# Side-chain swaps in a minibinder against the copper chaperone PCu(A)C

The target is the copper chaperone PCu(A)C from Halieaceae.

Target sequence: MQRWAARLGAGVLALAGQAAMAQGALELSDAWVRALPPGQPATAAYLVVHNTGSEPVTVEAASASGAGRVEMHDTLQEDGMSRMRQRHQVTVPAGDVLRFQPGGLHLMLLELEAMPPEGETVRLCLHSSEREHCIDAPVRRQAGVGHDHHGHH

Starting binder sequence: MKLSKKELLLAASPILIKIEDAADSGKDVKFSKEDVEVLRKLVKKGDSSAKIILEAMAKITKASPSEFDKIIEELYKKFEKQ

Here is the predicted structure of the unmutated complex.
Amino acid sequence: MQRWAARLGAGVLALAGQAAMAQGALELSDAWVRALPPGQPATAAYLVVHNTGSEPVTVEAASASGAGRVEMHDTLQEDGMSRMRQRHQVTVPAGDVLRFQPGGLHLMLLELEAMPPEGETVRLCLHSSEREHCIDAPVRRQAGVGHDHHGHH
Amino acid sequence: MKLSKKELLLAASPILIKIEDAADSGKDVKFSKEDVEVLRKLVKKGDSSAKIILEAMAKITKASPSEFDKIIEELYKKFEKQ
Repeated sequence: MQRWAARLGAGVLALAGQAAMAQGALELSDAWVRALPPGQPATAAYLVVHNTGSEPVTVEAASASGAGRVEMHDTLQEDGMSRMRQRHQVTVPAGDVLRFQPGGLHLMLLELEAMPPEGETVRLCLHSSEREHCIDAPVRRQAGVGHDHHGHH
Repeated sequence: MKLSKKELLLAASPILIKIEDAADSGKDVKFSKEDVEVLRKLVKKGDSSAKIILEAMAKITKASPSEFDKIIEELYKKFEKQ
């Protein structure tokens, strides 16, 4: 009599499928780090976060190679002044895109070992619950892919 | 309470980022009294980078966003000379 084995086999297949879908909820793209003049102790980073899953994802922390600390900040207009405020967490609803972009939400890379020069890459990671999502971000001075002012072929 | 040079440099770090972000986004930027005060304290301590940033801030305040890229280019040239 094999009733034990048949029930275990069906349950294992169903659980395995659900676990695999939960692992790949955030997709990171379009990442870059701003090159500021040497000697500056901090800079900003930007990226696009797409929640491809069926559940909201809350980003609770971030890290970057070469930075002692990374914070999520938002630039807001307050009483006619441009003010940065730290966001200790940000939530990306299911199926939604969250943009870290100049003049808005961004990563602050603090306590830099050195300002990364143009042409290098920085590994950026976002942390959600017990998961980590990383992308290699090119370093450049401007958002415009480095050639919007002087055109290259 | 008196801040160290390192604490002042960290407090000033958002200023350059706000300038650069405003240029990239095409949006205007307004600086607080605290922004100005941090830079003035750094200049008083002899920080030449803070003097360059303070001068750029004054120009940004009087300029339209379409002029920001030129002001930033001048700022970078001054950093290269120090």

All structures and outcomes described here are predictions from a structural model, plausible but untested by experiment.

## The rim of the interface and the middle of helix 1

The first mutant combines L10V, K30R and Y76W. In the starting binder, Leu10 on helix 1 touches target Pro41, while the loop residue Lys30 lies against target Gly80 and Met81 and hydrogen-bonds through its backbone to target Ser82. Tyr76, on helix 4, meets target Pro37 and Arg141 and bonds to the backbone of target Ala35.

The mutant is a better predicted binder and becomes the incumbent, the design on which further swaps are made. Val10 has no steady contact, Arg30 keeps the lysine's partners, and Trp76 trades the hydrogen bond for packing across target Ala35, Leu36, Pro37 and Arg141. The broader ring may suit this largely nonpolar patch, though no swap can be credited alone.

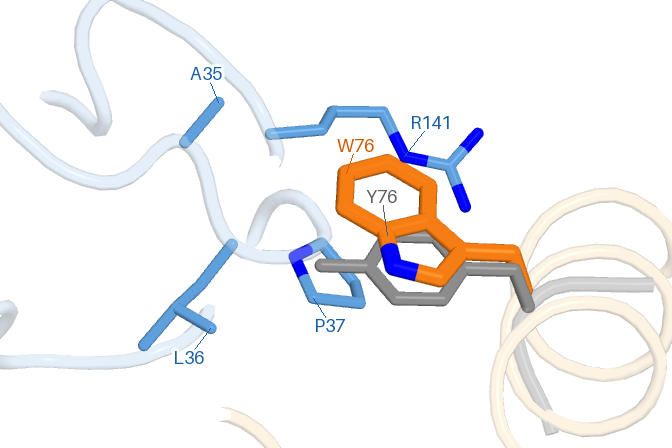
Y76W beside target Ala35, Leu36, Pro37 and Arg141, with the old side chain in gray, the new one in orange and target residues in blue. In every panel, a dashed line is a polar contact in that particular model; the text counts only contacts that most of the models share.

F79Y adds a hydroxyl to a helix 4 ring that rests on target Pro37. Predicted binding is about the same, so the incumbent stays. Tyr79 keeps the proline contact and hydrogen-bonds to target Gln40. Such a bond may gain little because both groups could otherwise bond to water.

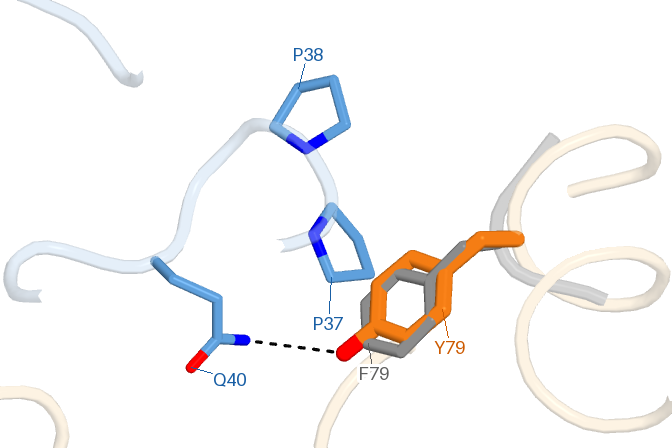
F79Y with target Pro37, Pro38 and Gln40.

Next come I17R, D28L and L75Q together. Ile17, on helix 1, nestles among target Thr43, Ala44, Met84 and Met108. The binder's loop residue Asp28 has no steady partner, and Leu75 on helix 4 only grazes target Pro37.

This is a far poorer predicted binder, which cannot be placed on the target with confidence. Forcing a long, charged arginine into a mostly nonpolar site is a likely cause, although the other swaps may contribute.

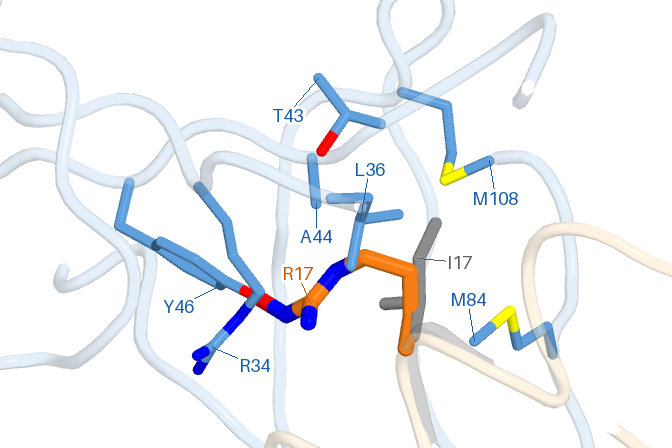
I17R among target residues including Thr43, Ala44, Met84 and Met108.

E73D shortens an acidic side chain on helix 4 that makes no lasting contact with the target. The result is an equivalent predicted binder, and the swap is not kept. Asp73 does form a salt bridge with target Arg141, but at the edge of an interface, water probably screens much of the attraction.

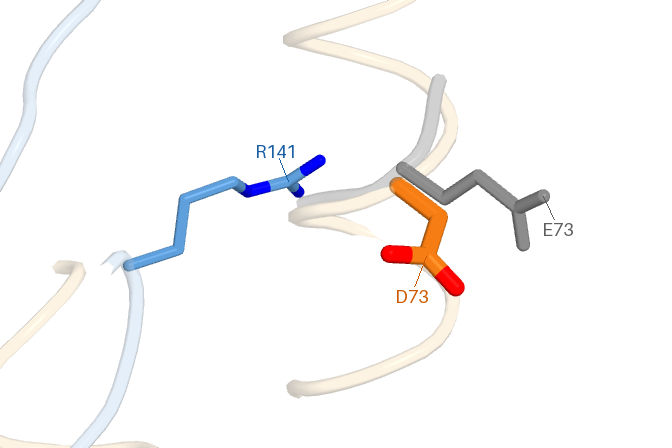
E73D and target Arg141.

## Helix 1 and its neighbours

D21F replaces a well-connected residue of helix 1. Asp21 forms a salt bridge with target Arg34, hydrogen-bonds to target Tyr46 and the backbone of Gly103, and lies against target Pro102.

The mutant is a much poorer predicted binder than the incumbent. Phe21 still touches target Pro102 and Gly103 but makes none of the polar bonds, and the binder's Asp24 and Arg30 lose contacts too. A nonpolar ring apparently cannot stand in for a small carboxylate facing a positive charge and hydrogen-bond donors.

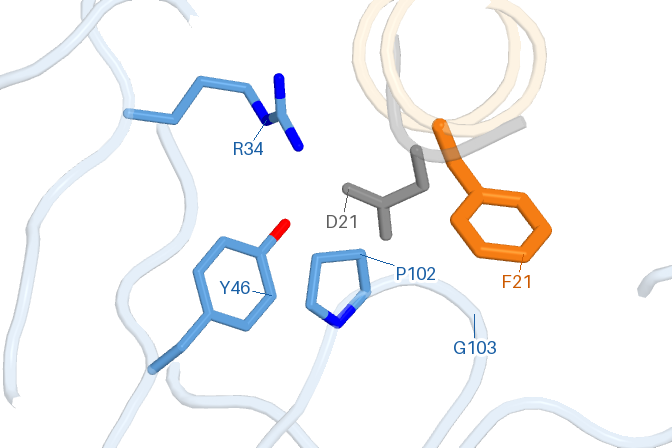
D21F with target Arg34, Tyr46, Pro102 and Gly103.

Another mutant changes the same aspartate through D21W and adds S25M and I53H. Ser25 on helix 1 brushes target Pro102, and Ile53 on helix 3 just reaches target Gln40.

Predicted binding is far poorer. Trp21 hydrogen-bonds to target Tyr46 and spreads over Met84, Pro102, Gly103 and His106, while Met25 meets target Pro102 and Gly103 and His53 meets target Pro37. The added packing seems not to repay what is lost, notably the salt bridge from position 21 to target Arg34.

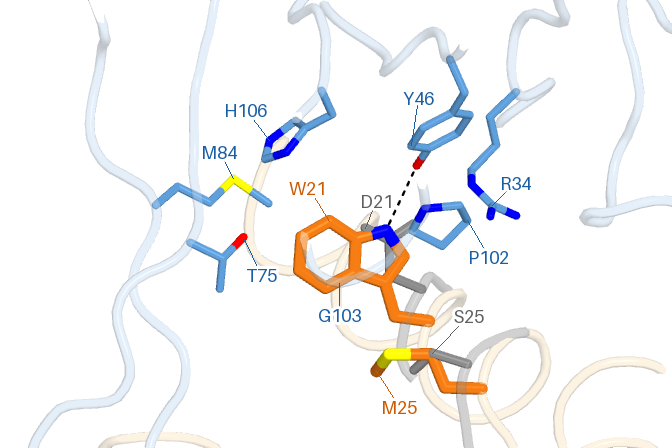
D21W and S25M near target Arg34, Tyr46, Met84, Pro102, Gly103 and His106.

K18R, S25G and L75D are tried as a set. Lys18, on helix 1, touches target Ser82 and bonds to its backbone, whereas Ser25 and Leu75 only skim target Pro102 and Pro37, respectively.

Together they give a much poorer predicted binder. Arg18 lies against target Met84, Gly25 and Asp75 have no steady partners, and the binder's Arg30 loses its hydrogen bonds to target Ser82. The loosened loop may matter, as may glycine's tendency to weaken a helix, but the causes cannot be separated.

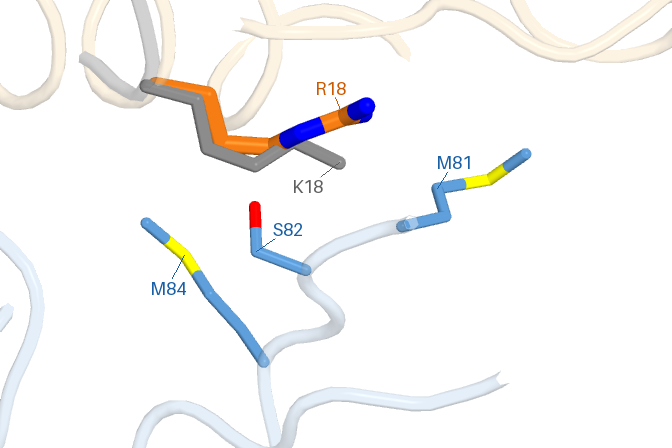
K18R with target Met81, Ser82 and Met84.

The next mutant carries I17M, S49L and W76L. Ile17 occupies the site by target Met84 and Met108, Ser49 on helix 3 lightly touches target Gln40, and Trp76 covers target Ala35 to Pro37 and Arg141.

It is a far poorer predicted binder, and no reliable bound arrangement emerges. All the new side chains are hydrophobic, which suggests that shape matters too: a flexible methionine may fit less well than isoleucine, and leucine offers less surface than tryptophan.

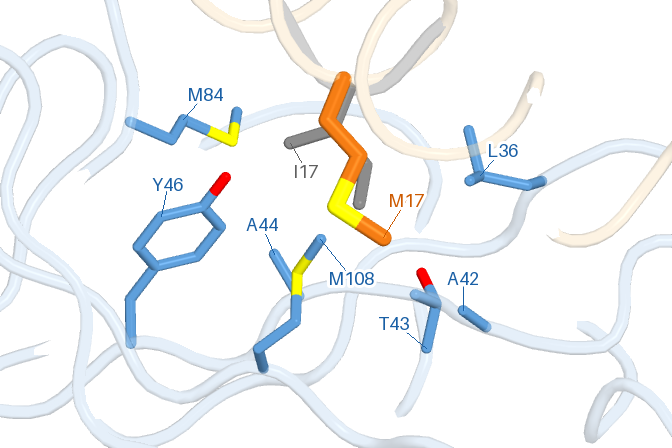
I17M among target residues including Leu36, Thr43, Ala44, Met84 and Met108.

L16F arrives with I72A and L75I. Leu16, on helix 1, leans on target Leu36 and Gln40. On helix 4, Ile72 has only a glancing contact with target Arg141, as Leu75 does with target Pro37.

The combination is a poorer predicted binder. Phe16 adds target Pro37 to the leucine's partners, neither helix 4 position holds a contact, and the binder's Glu20 slips off target Leu36. These small shifts do not clearly explain the result; trimming Ile72 might disturb the binder's own packing.

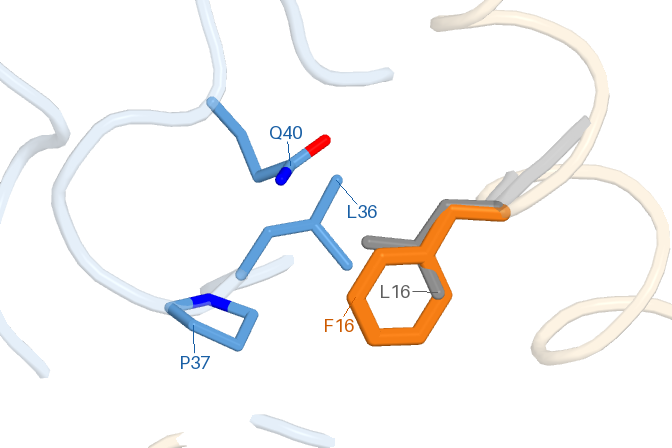
L16F with target Leu36, Pro37 and Gln40.

## Outside the contact surface

E80D shortens a helix 4 glutamate that has no regular partner on the target. Predicted binding is essentially unchanged, and the incumbent stands. Asp80 finds no partner either, so the target probably sees little difference.

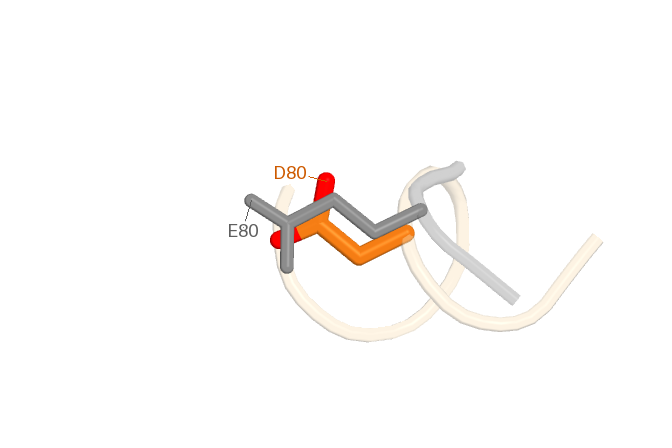
E80D, with no target residue near enough to draw.

V43I enlarges the binder's Val43, a helix 2 residue without steady target contact. The mutant is a comparable predicted binder and is set aside. Ile43 also stays clear of the target, and the fold seems to accommodate the extra carbon.

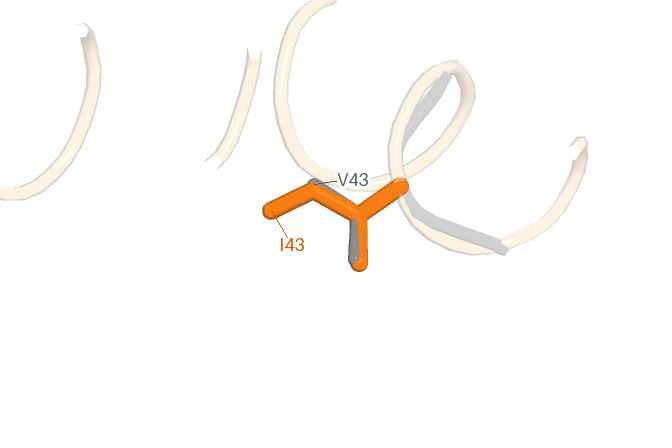
V43I, with no target residue within drawing range.

## Along the binding face of helix 1

K18Q removes the charge from the lysine that bonds to the backbone of target Ser82. The mutant is neither a better nor a poorer predicted binder, so Lys18 remains. Gln18 touches target Met84 instead, and the binder's Arg30 loses a hydrogen bond to target Ser82 while keeping the backbone-to-backbone one. The lysine's own bond thus looks dispensable, and its loss is unlikely to explain the earlier mutant containing K18R.

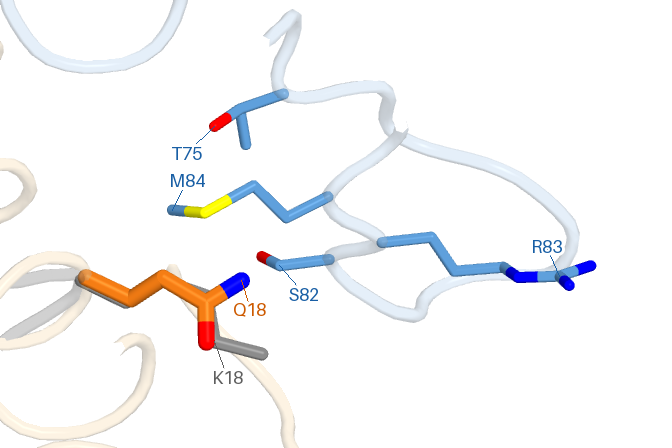
K18Q with target Thr75, Ser82, Arg83 and Met84.

D21Y puts tyrosine in place of the aspartate that links target Arg34, Tyr46 and Gly103. A far poorer predicted binder results. Tyr21 merely rests against target Pro102 and Gly103. Nearby, the binder's Glu20 loses its salt bridge to target Arg34, and its Asp24 no longer bonds to target Ala143. As with phenylalanine, the ring appears both to remove polar bonds and to unsettle its neighbours.

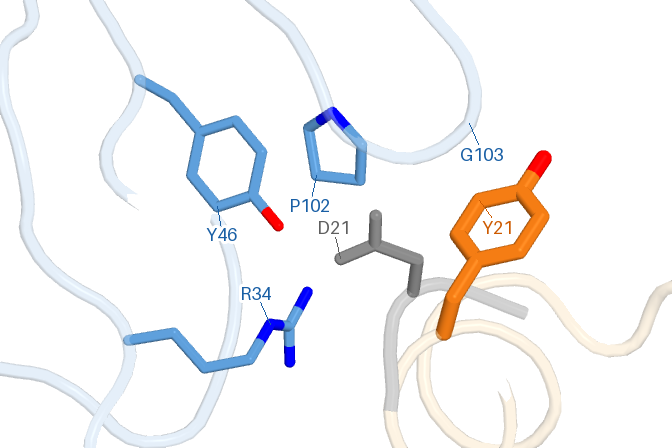
D21Y with target Arg34, Tyr46, Pro102 and Gly103.

I17L, W76S and F79Y are made together. Ile17 contacts target Thr43, Ala44, Met84 and Met108, while the rings of Trp76 and Phe79 both meet target Pro37.

This mutant is a much poorer predicted binder. Leu17 retains only target Ala44 and Met108, Ser76 offers a hydrogen bond to target Arg141 in place of broad packing, and Tyr79 again bonds to target Gln40. Since F79Y alone is neutral, the likely cause is lost packing at position 17, position 76 or both.

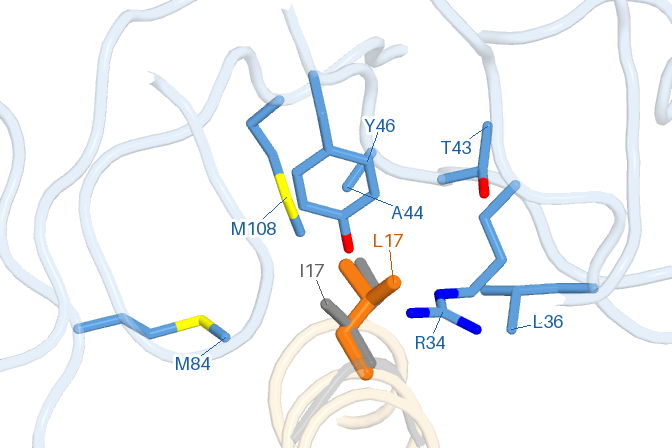
I17L among target residues including Thr43, Ala44, Tyr46, Met84 and Met108.

Another set comprises K18M, D24A and S32I. Lys18 bonds to target Ser82, and the binder's loop residue Ser32 grazes target Met81. Asp24 forms a salt bridge with target Arg34, touches target Pro102 and Gln142, and bonds to the backbone of target Ala143.

Against the incumbent, predicted binding is far poorer. Ala24 keeps only target Pro102. Met18 meets target Arg83 and Met84, Ile32 meets target Met81 and Arg83, and the binder's Arg30 loses part of its hold. Because position 18 tolerates glutamine, the missing carboxylate at 24 is the leading suspect, though it is not tested alone.

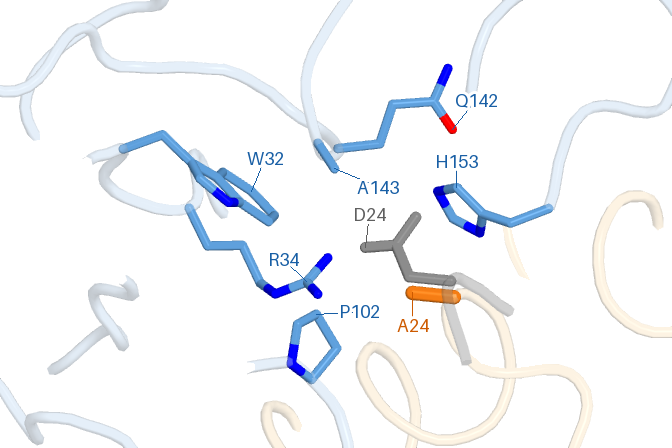
D24A near target Trp32, Arg34, Pro102, Gln142 and Ala143.

D21Y, D24W and I53L change both aspartates that pair with target Arg34, along with the isoleucine that skims target Gln40. The outcome is a far poorer predicted binder, whose position on the target is too uncertain for contacts to be read. D21Y is very costly by itself, and a second bulky ring in place of an acid is unlikely to compensate.

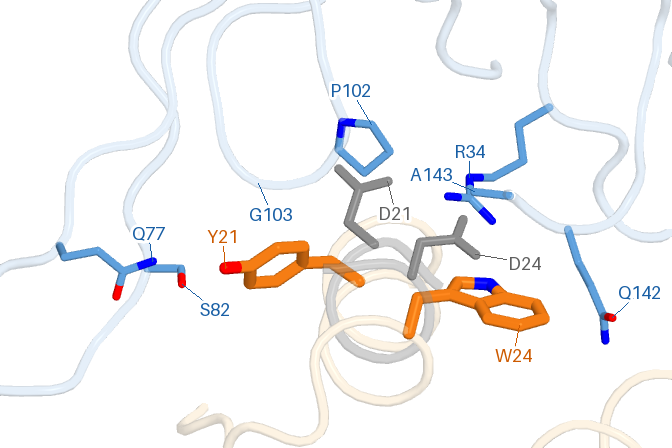
D24W and D21Y near target Arg34, Pro102, Gly103, Gln142 and Ala143.

P14K replaces a proline in helix 1 that sits against target Met84. The mutant is a better predicted binder and takes over as the incumbent. Lys14 reaches both Met84 and Met108 of the target. The binder's Val10 now touches target Pro41, and its Ser13 meets target Ala42 and hydrogen-bonds to Gln40, although its Glu20 leaves target Leu36.

No salt bridge appears, so the gain probably comes from lysine's long hydrocarbon stem lying along the methionines. Removing proline may also let the helix settle closer to the target.

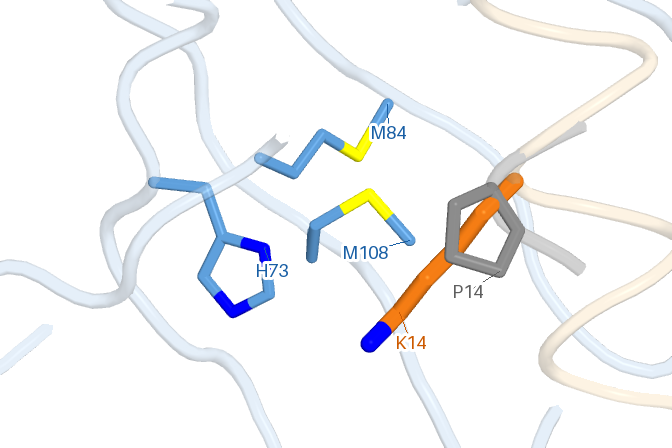
P14K with target His73, Met84 and Met108.

## The interface as a whole

The best design overall carries L10V, P14K, K30R and Y76W. It is a better predicted binder than the starting design, and its interface is modelled with confidence.

Final binder sequence: MKLSKKELLVAASKILIKIEDAADSGKDVRFSKEDVEVLRKLVKKGDSSAKIILEAMAKITKASPSEFDKIIEELWKKFEKQ

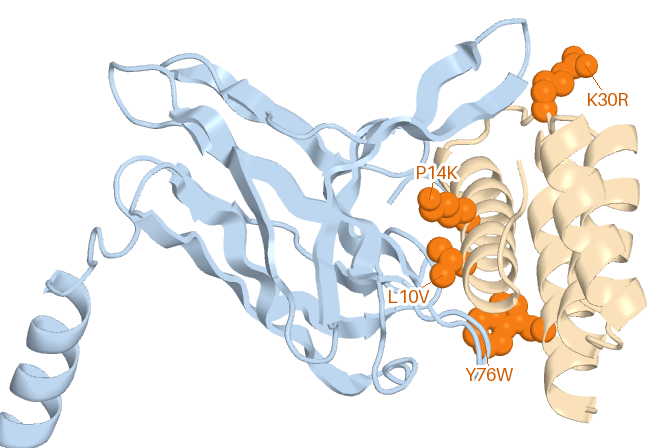
The final complex, with the target in pale blue, the binder in pale orange and the side chains that differ from the start as orange spheres.

The predictions favor a binder whose helix 1 presents the acids Glu20, Asp21 and Asp24 to target Arg34. The evidence is firmest for Asp21, which also bonds to target Tyr46 and Gly103: every mutant with an aromatic ring there fares far worse.

Beside these acids, the predictions favor nonpolar contact with target Met84 and Met108, supplied by isoleucine at binder position 17 and a long side chain such as lysine, rather than proline, at 14. Around target Pro37 they favor the binder's Leu16, a large ring at 76 and either phenylalanine or tyrosine at 79. The preferences at 16, 17, 24 and 76 are less certain because they rest on combined swaps. The backbone pairing of binder residue 30 with target Ser82 also appears worth preserving.

The changes to avoid, by these predictions, are trading the aspartates for bulk, charging or reshaping position 17, and shrinking position 76. Extra polar bonds at the rim and conservative swaps away from the target leave predicted binding about where it was.